A binder to this site on a LytTR family DNA-binding domain-containing protein from Flavobacteriaceae faces a mixed chemical problem. Nonpolar side chains lie among charged ones and exposed backbone, so covering the surface means replacing the hydrogen bonds that its polar groups would otherwise make with water.

The target sequence is: MFVRSDRRMIKIDFNAIIYIESYSDYIKIHLANETITTREAISAIEAKLPKEQFIRIHRSYILSIANITSFTHEEITINNKSLPISRSYKKDVLNILEKF

The starting binder, a nanobody, is: QVQLVESGGGPVEAGGSLRLSCAASGRTEGSQPMAWFRQAPGKEREFLSVLRRLSGRTSIADSVKGRFTMSRDPAKITVYLQMNGLKPEDTAVYYCAAGRFGRGAELRPETGYDDWGQGTQVTVSS

The predicted pose of the binder on its target:
């Protein structure tokens, strides 16, 4: 996908994305060795992502399913980090992750 | 690439049981969907079962539901197919397959497998 960062369009490979977080008025796209920042709504980013590869678990978090190592009813472990599953996403997230 | 080696096939009497094993080696991180297929002479390859990476849940084809069970060694990259109540129509070459994540094998279990073993022959006599 392409995102505007620092007045340039940057191509990001879906396979390079570990997770995406909302921060203030912008989005942080976390890759293995760098973070790309863009001024977009997280819902707009979500719409660009292949649904079989990414899952939104929180109003502030979208995860690469490939990089998830484990999950519980309350949180998901990705890249040695535990992120919360928000209450409104929980049912759908758990139903989806059971298929993976 | 992951290398897959099936074992445990052979002749068995109708009504008998076999447990097939699939050992994975190479570039596996132990984090791929794994599946069993079979192919009888003159027929298309048939999906039997898939084991999911995160949940550890399995899906099994209706044709063998109740008789075949897929499982995994939690310490190793080895999957099993337990086959009970075997019938002559179960005679086939049985294949292990590994999917690449993001190919949708968990959601569409008949597709999305990039790595295949050489197969192990199961022959069920009446």
């Amino acid at each position: 996908m392409f995102v505007r960062s620092d007045r340039r369009m940057i191509k990001i490979d879906f396979n390079a994305i570990i997770y995406i977080e909302s921060y203030s008025d912008y989005i942080k796209i976390h890759l293995a060795n760098e973070t790309i920042t863009t001024r977009e709504a997280i819902s707009a980013i979500e719409a660009k992502l292949p649904k079989e590869q990414f899952i939104r678990i929180h109003r502030s978090y979208i995860l690469s399913i490939a990089n998830i190592t484990s999950f519980t009813h309350e949180e998901i472990t990705i890249n040695n980090k535990s992120l919360p599953i928000s209450r409104s996403y929980k049912k759908d997230v758990l139903n989806i992750l059971e298929k993976f | 690439q992951v290398q897959l080696v099936e074992s445990g096939g052979g002749p068995v009497e109708a009504g008998g049981s076999l447990r097939l094993s699939c050992a994975a080696s190479g570039r596996t991180e132990g984090s791929q969907p794994m599946a069993w297929f079979r192919q009888a002479p003159g027929k298309e390859r048939e999906f039997l079962s898939v084991l999911r990476r995160l949940s550890g849940r399995t899906s099994i084809a209706d044709s063998v539901k109740g008789r075949f069970t897929m499982s995994r060694d939690p310490a190793k990259i080895t999957v099993y197919l337990q086959m009970n109540g075997l019938k002559p129509e179960d005679t086939a070459v049985y294949y292990c397959a590994a999917g690449r994540f993001g190919r949708g094998a968990e959601l569409r279990p008949e597709t999305g497998y990039d790595d295949w073993g050489q197969g192990t022959q199961v022959t069920v006599s009446s």

All structures and binding outcomes here are computed, and none is measured. Numbering runs sequentially along each chain rather than by an antibody scheme, and residues belong to the binder unless assigned to the target.

The starting design meets the target through R52, R53, L54, S55 and R57 of the CDR2 loop and F101 and L107 of CDR3. Each variant is made from the parent, the best design so far, and its substitutions are carried forward only if predicted binding improves.

## Variant 1: S31→A/R103→Y/D114→A

S31 in CDR1 and R103 and D114 in CDR3 have no lasting target contacts. Were the binder to take on S31→A/R103→Y/D114→A, the predicted result would be essentially unchanged binding. A31 meets target I65, while Y103 hydrogen-bonds to the backbone of target K51 and touches target K51, E52, I65, I96 and F100. Two losses may offset this: R53's bond to the target I65 backbone and R57's contact with target E98.

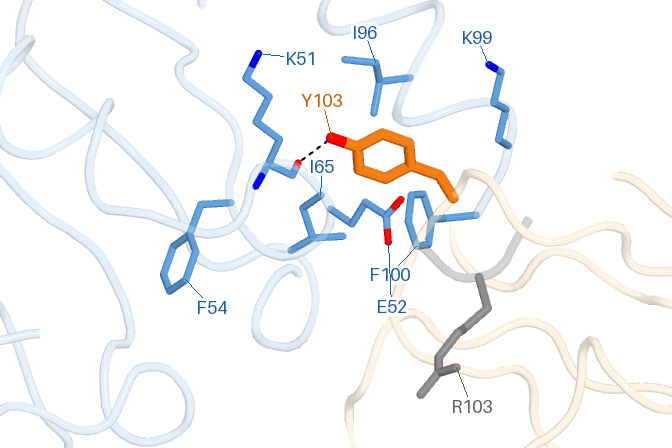
R103→Y is shown near target K51, E52 and I65, with the old side chain gray, the new one orange and target residues blue. Only one of the repeated predictions is pictured each time, with dashes for its possible hydrogen bonds; some don't hold up in repeat predictions, and the text doesn't count them.

## Variant 2: R103→Y

The unengaged R103 now changes alone. If the binder takes on R103→Y, its engagement with the target is expected to be preserved. The tyrosine rests against target E52 while R57 loses target E98, perhaps an even trade, and the parent stands.

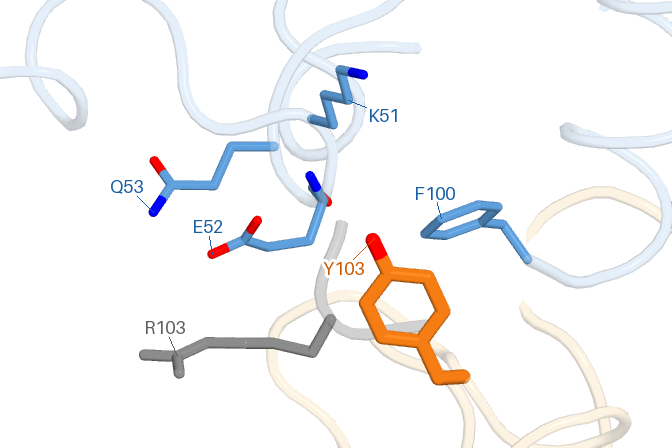
R103→Y is shown beside target K51, E52, Q53 and F100.

## Variant 3: R52→F

R52 in CDR2 lies against target K99 and F100 and hydrogen-bonds to the former's backbone. R52→F modifies the binder, and its predicted affinity falls. No reliable bound arrangement emerges. A phenyl ring cannot donate a hydrogen bond, which may explain the loss.

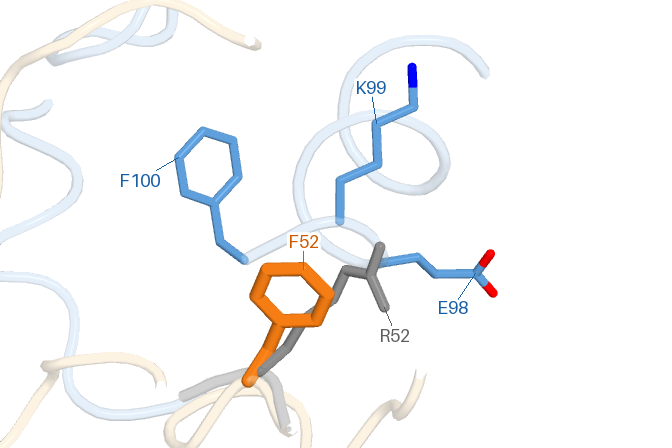
R52→F is shown with target E98, K99 and F100.

## Variant 4: S55→D

S55 in CDR2 touches target E98, bonds through its hydroxyl to the backbone of target E98 and F100, and shares a main-chain hydrogen bond with the latter. Predicted binding strength for S55→D is far lower than for the parent. The binder's placement becomes uncertain, plausibly because aspartate brings negative charge, and no donor, near backbone oxygens.

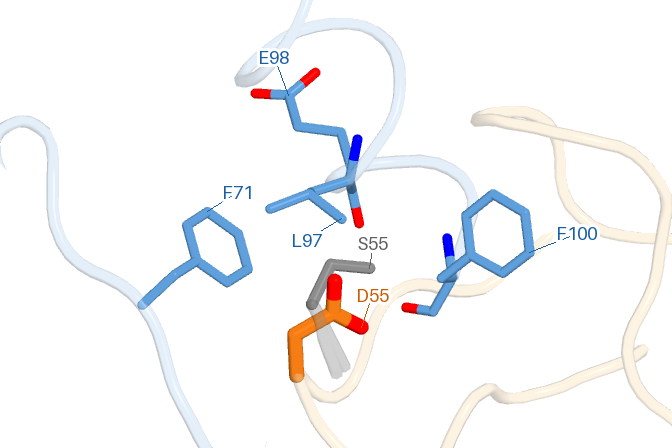
S55→D is shown near target L97, E98 and F100.

## Variant 5: R52→W/R53→Y/F101→W

R52 contacts target K99 and F100, R53 hydrogen-bonds to the backbone of target I65 and I68, and F101 touches target A66. Carrying R52→W/R53→Y/F101→W, the modelled complex appears far less stable than the parent's. Its geometry is unresolved. Bulky rings probably cannot reproduce the arginines' bonds, although the separate effects are unknown.

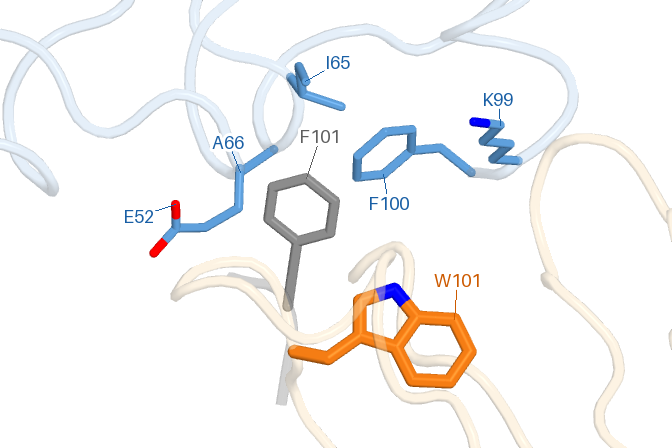
F101→W is shown near target I65 and A66.

## Variant 6: S55→G

Glycine removes the S55 hydroxyl that bonds to the backbone of target E98 and F100. Were the binder to adopt S55→G, the result would be a large predicted loss of binding. No dependable complex forms in the model. Since glycine adds neither bulk nor charge, the hydroxyl itself probably matters, though loop flexibility may contribute.

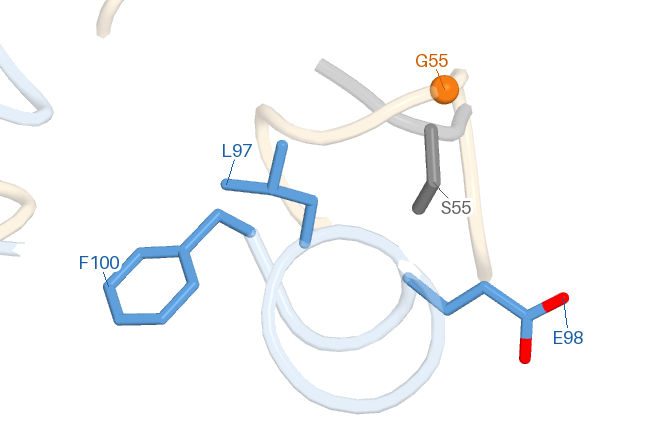
S55→G is shown beside target L97, E98 and F100.

## Variant 7: L54→G

L54 in CDR2 nestles among target I68, F71 and F100, sharing a main-chain hydrogen bond with the last. If the binder takes on L54→G, its engagement is expected to be severely impaired. The model finds no settled placement, presumably because nothing remains to fill this hydrophobic patch.

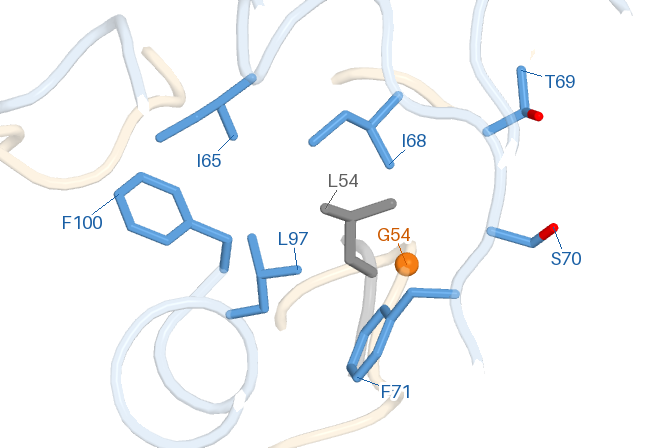
L54→G is shown among target I68, F71 and F100.

## Variant 8: L54→H/F101→L/E106→D

L54 occupies that patch, F101 touches target A66, and E106 in CDR3 has no steady partner. With L54→H/F101→L/E106→D, computed affinity falls sharply. New contacts cannot be assigned. Burying polar histidine is a plausible cost, but the other substitutions may share responsibility.

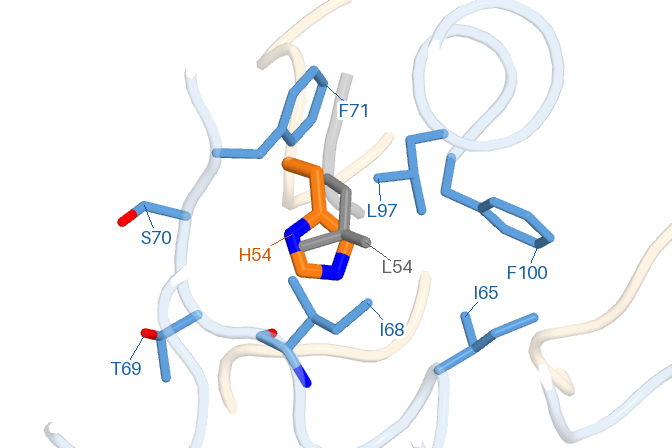
L54→H is shown with target I68, F71 and F100.

## Variant 9: G104→P/A105→S/P109→R

G104, A105 and P109 lie in CDR3 without persistent target contacts. Predicted binding strength for G104→P/A105→S/P109→R is far higher than for the parent, and this variant becomes the new parent.

P104 lies against target K99 and F100, S105 hydrogen-bonds to target E52, and R109 remains unengaged. Nearby, F101 reaches target Q53, and R103 gains packing and a salt bridge with target E52. Replacing flexible glycine with proline may hold the loop in a shape suited to the surface, but no substitution can be credited individually.

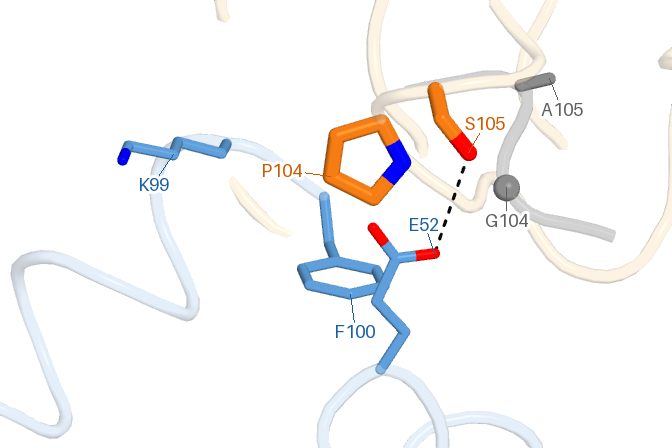
G104→P/A105→S is shown beside target E52, K99 and F100.

## Variant 10: L54→N/S55→L/F101→R

L54 fills the hydrophobic patch, S55 bonds to target backbone, and F101 now touches target Q53, I65 and A66. Carrying L54→N/S55→L/F101→R, the modelled complex appears much less stable than the parent's. It has no well-defined arrangement. Two nonpolar side chains become polar and a donor disappears, so several mismatches probably combine.

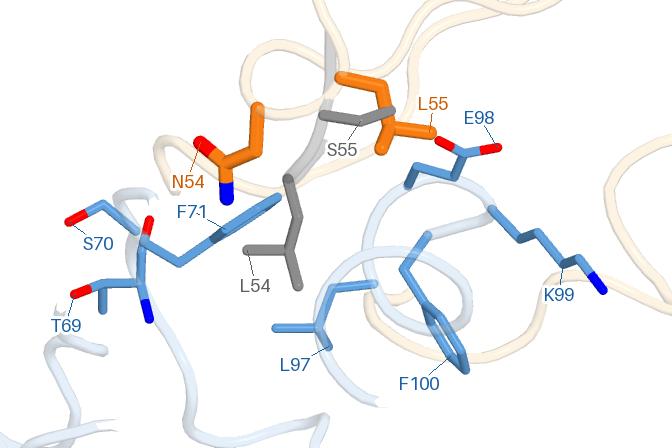
L54→N/S55→L is shown near target F71, E98 and F100.

## Variant 11: R52→W

R52 still rests on target K99 and F100 and bonds to the former's backbone. Were the binder to take on R52→W, much of its predicted binding would be lost. Its position cannot be reliably determined. Together with the phenylalanine result, this suggests that rigid rings cannot match arginine's flexible reach to the backbone.

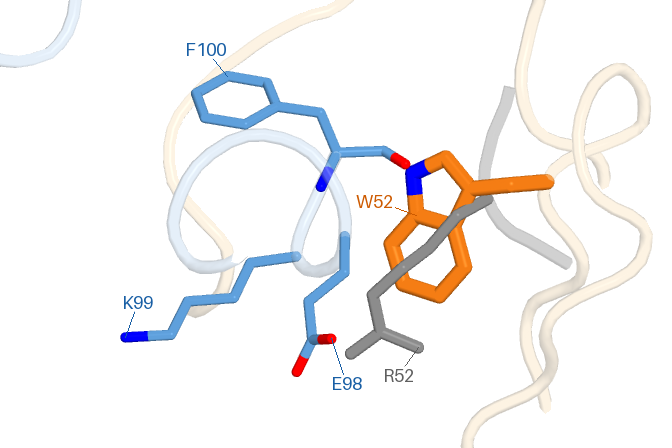
R52→W is shown beside target E98, K99 and F100.

## Variant 12: R57→N

R57 in CDR2 leans against target E98. If the binder takes on R57→N, its engagement is predicted to be greatly impaired. Yet N57 hydrogen-bonds to the backbone of target E98, and F101 gains contact with target F100. These contacts do not explain the result; losing a positive charge beside the glutamate might.

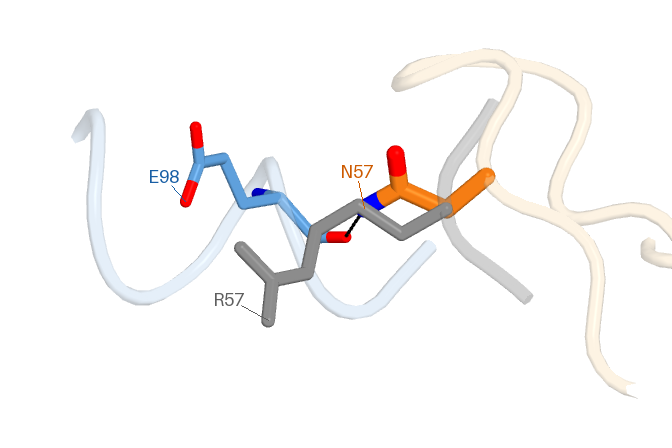
R57→N is shown with target E98.

## Variant 13: R52→W/R53→I/S55→A

The side chains of R52, R53 and S55 all bond to target backbone. With R52→W/R53→I/S55→A, predicted affinity drops steeply. No trustworthy bound structure results. R52→W is damaging enough alone, so the cost of removing the other two donors cannot be judged.

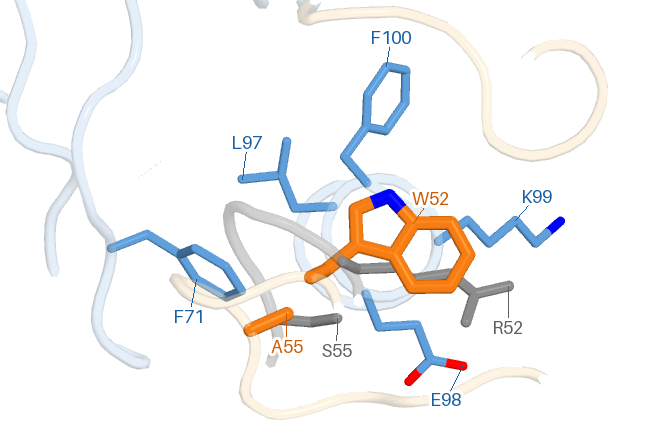
R52→W/S55→A is shown near target E98, K99 and F100.

## Variant 14: F101→M/R103→Q/P104→V

In CDR3, F101 touches target Q53, I65 and A66, R103 pairs with target E52, and P104 meets target K99 and F100. Computed binding strength for F101→M/R103→Q/P104→V is far below the parent's.

M101 retains only target A66, Q103 disengages, and V104 keeps proline's partners. Although S31 gains a bond to the target I65 backbone and contact with target F100, R53 loses its backbone bonds and R57 leaves target E98. Changes in CDR3 thus seem able to unsettle CDR2.

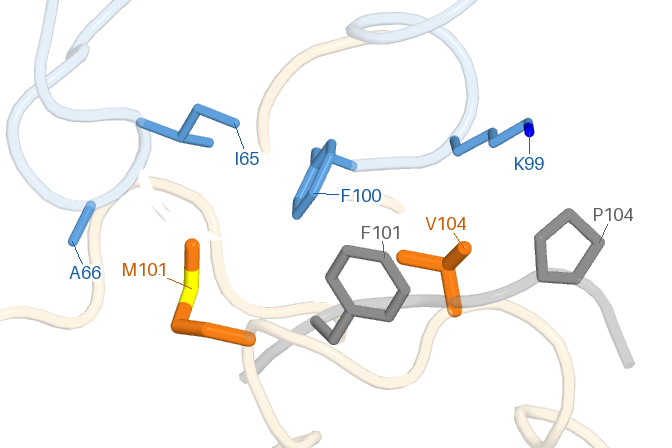
F101→M/P104→V is shown with target I65, A66, K99 and F100.

## Variant 15: R103→Y/P104→L/S105→D

R103 and S105 engage target E52, while P104 lies on target K99 and F100. Carrying R103→Y/P104→L/S105→D, the modelled complex appears far less stable than the parent's. Its contacts are uncertain. Leucine may loosen the loop, and aspartate may repel target E52.

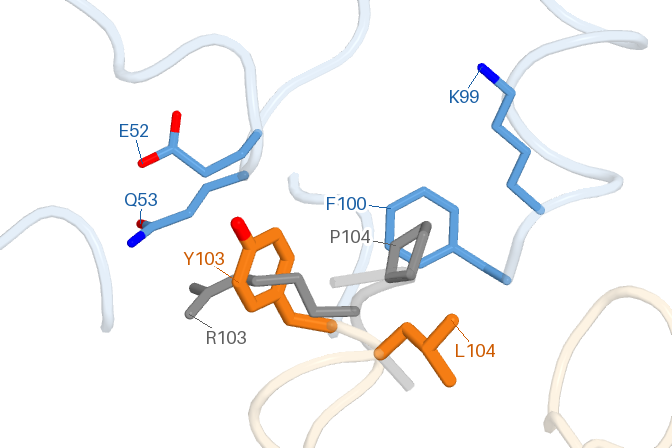
R103→Y/P104→L is shown near target E52, Q53, K99 and F100.

## Variant 16: L54→M

L54 sits among target I68, F71 and F100. Were the binder to adopt L54→M, the predicted result would be a large loss of binding. The binder has no clear resting place. Since methionine is also nonpolar and similar in size, leucine's branched shape probably matters.

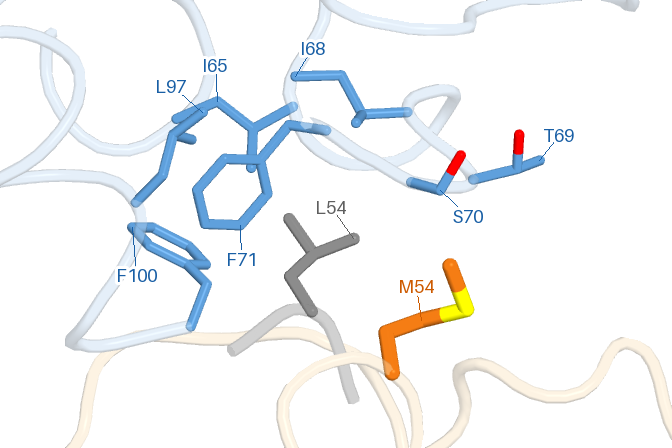
L54→M is shown among target I68, F71 and F100.

## Variant 17: R53→N/L54→F/S55→N

R53 and S55 bond to target backbone on either side of L54 in its patch. If the binder takes on R53→N/L54→F/S55→N, its engagement is expected to be much weaker. No convincing arrangement is found. Phenylalanine may crowd the patch, and the asparagines may hold their donors at unsuitable distances.

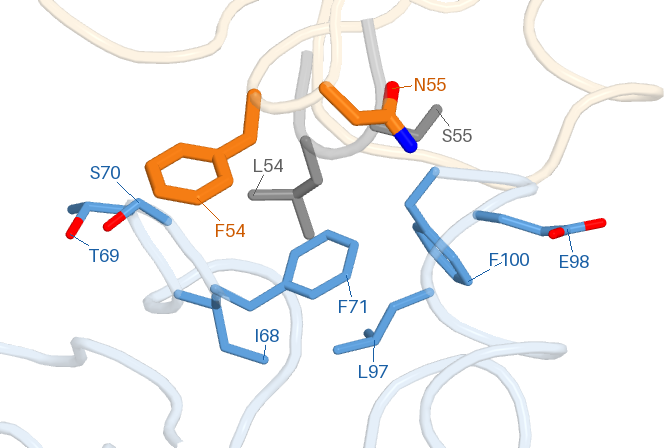
L54→F/S55→N is shown with target I68, F71, E98 and F100.

## Variant 18: R103→Y

In this parent, R103 lies against target E52 and forms a salt bridge with it. R103→Y modifies the binder, and its predicted affinity rises, making this the new parent.

Y103 settles against target Q53 and F100, while F101 gives up target Q53 and I65. Aromatic packing may be worth more than a surface salt bridge, which competes with water. The same substitution is neutral in variant 2, suggesting that the altered CDR3 now presents the ring more favorably.

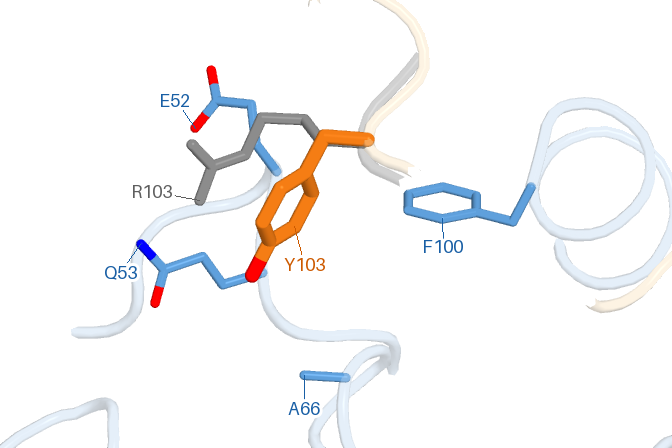
R103→Y is shown beside target E52, Q53 and F100.

## Variant 19: R53→L/L54→F/Y103→H

R53 bonds to the backbone of target I65 and I68, L54 contacts target I68, T69, F71 and F100, and Y103 meets target Q53 and F100. Predicted binding strength for R53→L/L54→F/Y103→H is far lower than for the parent. The bound geometry is unclear. Lost hydrogen bonds, crowding and a smaller ring at 103 could each contribute.

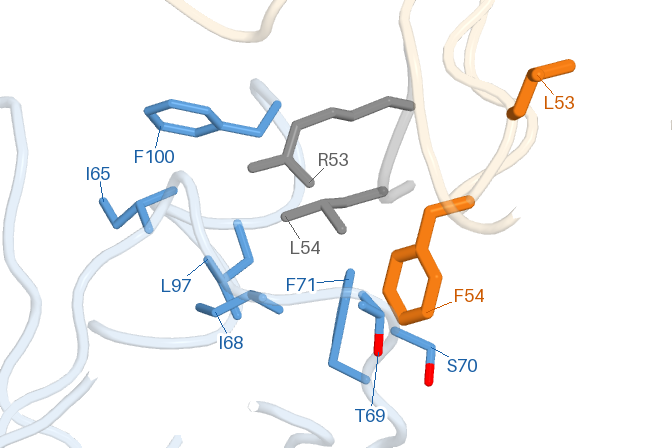
R53→L/L54→F is shown near target I65, I68, F71 and F100.

## What the predictions favor

The best design is variant 18, which carries R103→Y/G104→P/A105→S/P109→R. Its interface is modelled with confidence, and its predicted binding is far better than the starting design's.

Its sequence is: QVQLVESGGGPVEAGGSLRLSCAASGRTEGSQPMAWFRQAPGKEREFLSVLRRLSGRTSIADSVKGRFTMSRDPAKITVYLQMNGLKPEDTAVYYCAAGRFGYPSELRRETGYDDWGQGTQVTVSS

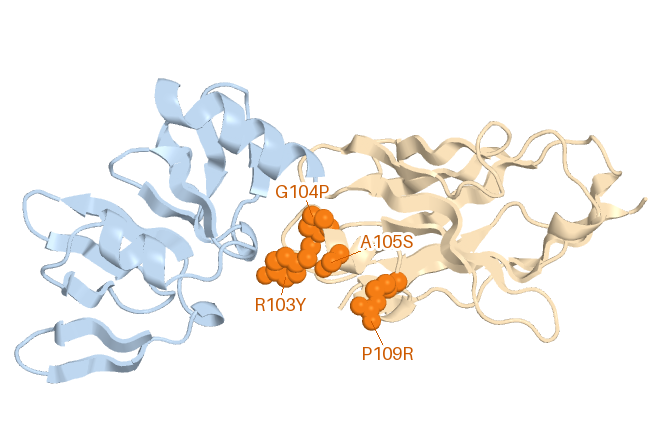
The final complex is shown with the target pale blue, the binder pale orange and side chains that differ from the start as orange spheres.

The predictions favor a CDR2 that surrounds a closely fitted hydrophobic residue with donors to target backbone. Branched L54 fills the patch at target I68, F71 and F100. Long arginines at 52 and 53 reach the backbone of target K99, I65 and I68, while the small S55 hydroxyl reaches that of target E98 and F100. R57 supplies a positive charge, forming a salt bridge with target E98 in the final design. Support for keeping R53, like F101 against target A66, is less direct because neither changes alone.

In CDR3, the predictions favor proline at 104 against target K99 and F100 and serine at 105 beside target E52, introduced together with R109. In that setting they also favor tyrosine at 103. They disfavor aromatic rings at 52, glycine or even methionine at 54, loss of the hydroxyl at 55, and a short neutral amide at 57. Extra contacts alone do not ensure a predicted gain, and the improvements here come from extending CDR3's contacts while those of CDR2 stay intact.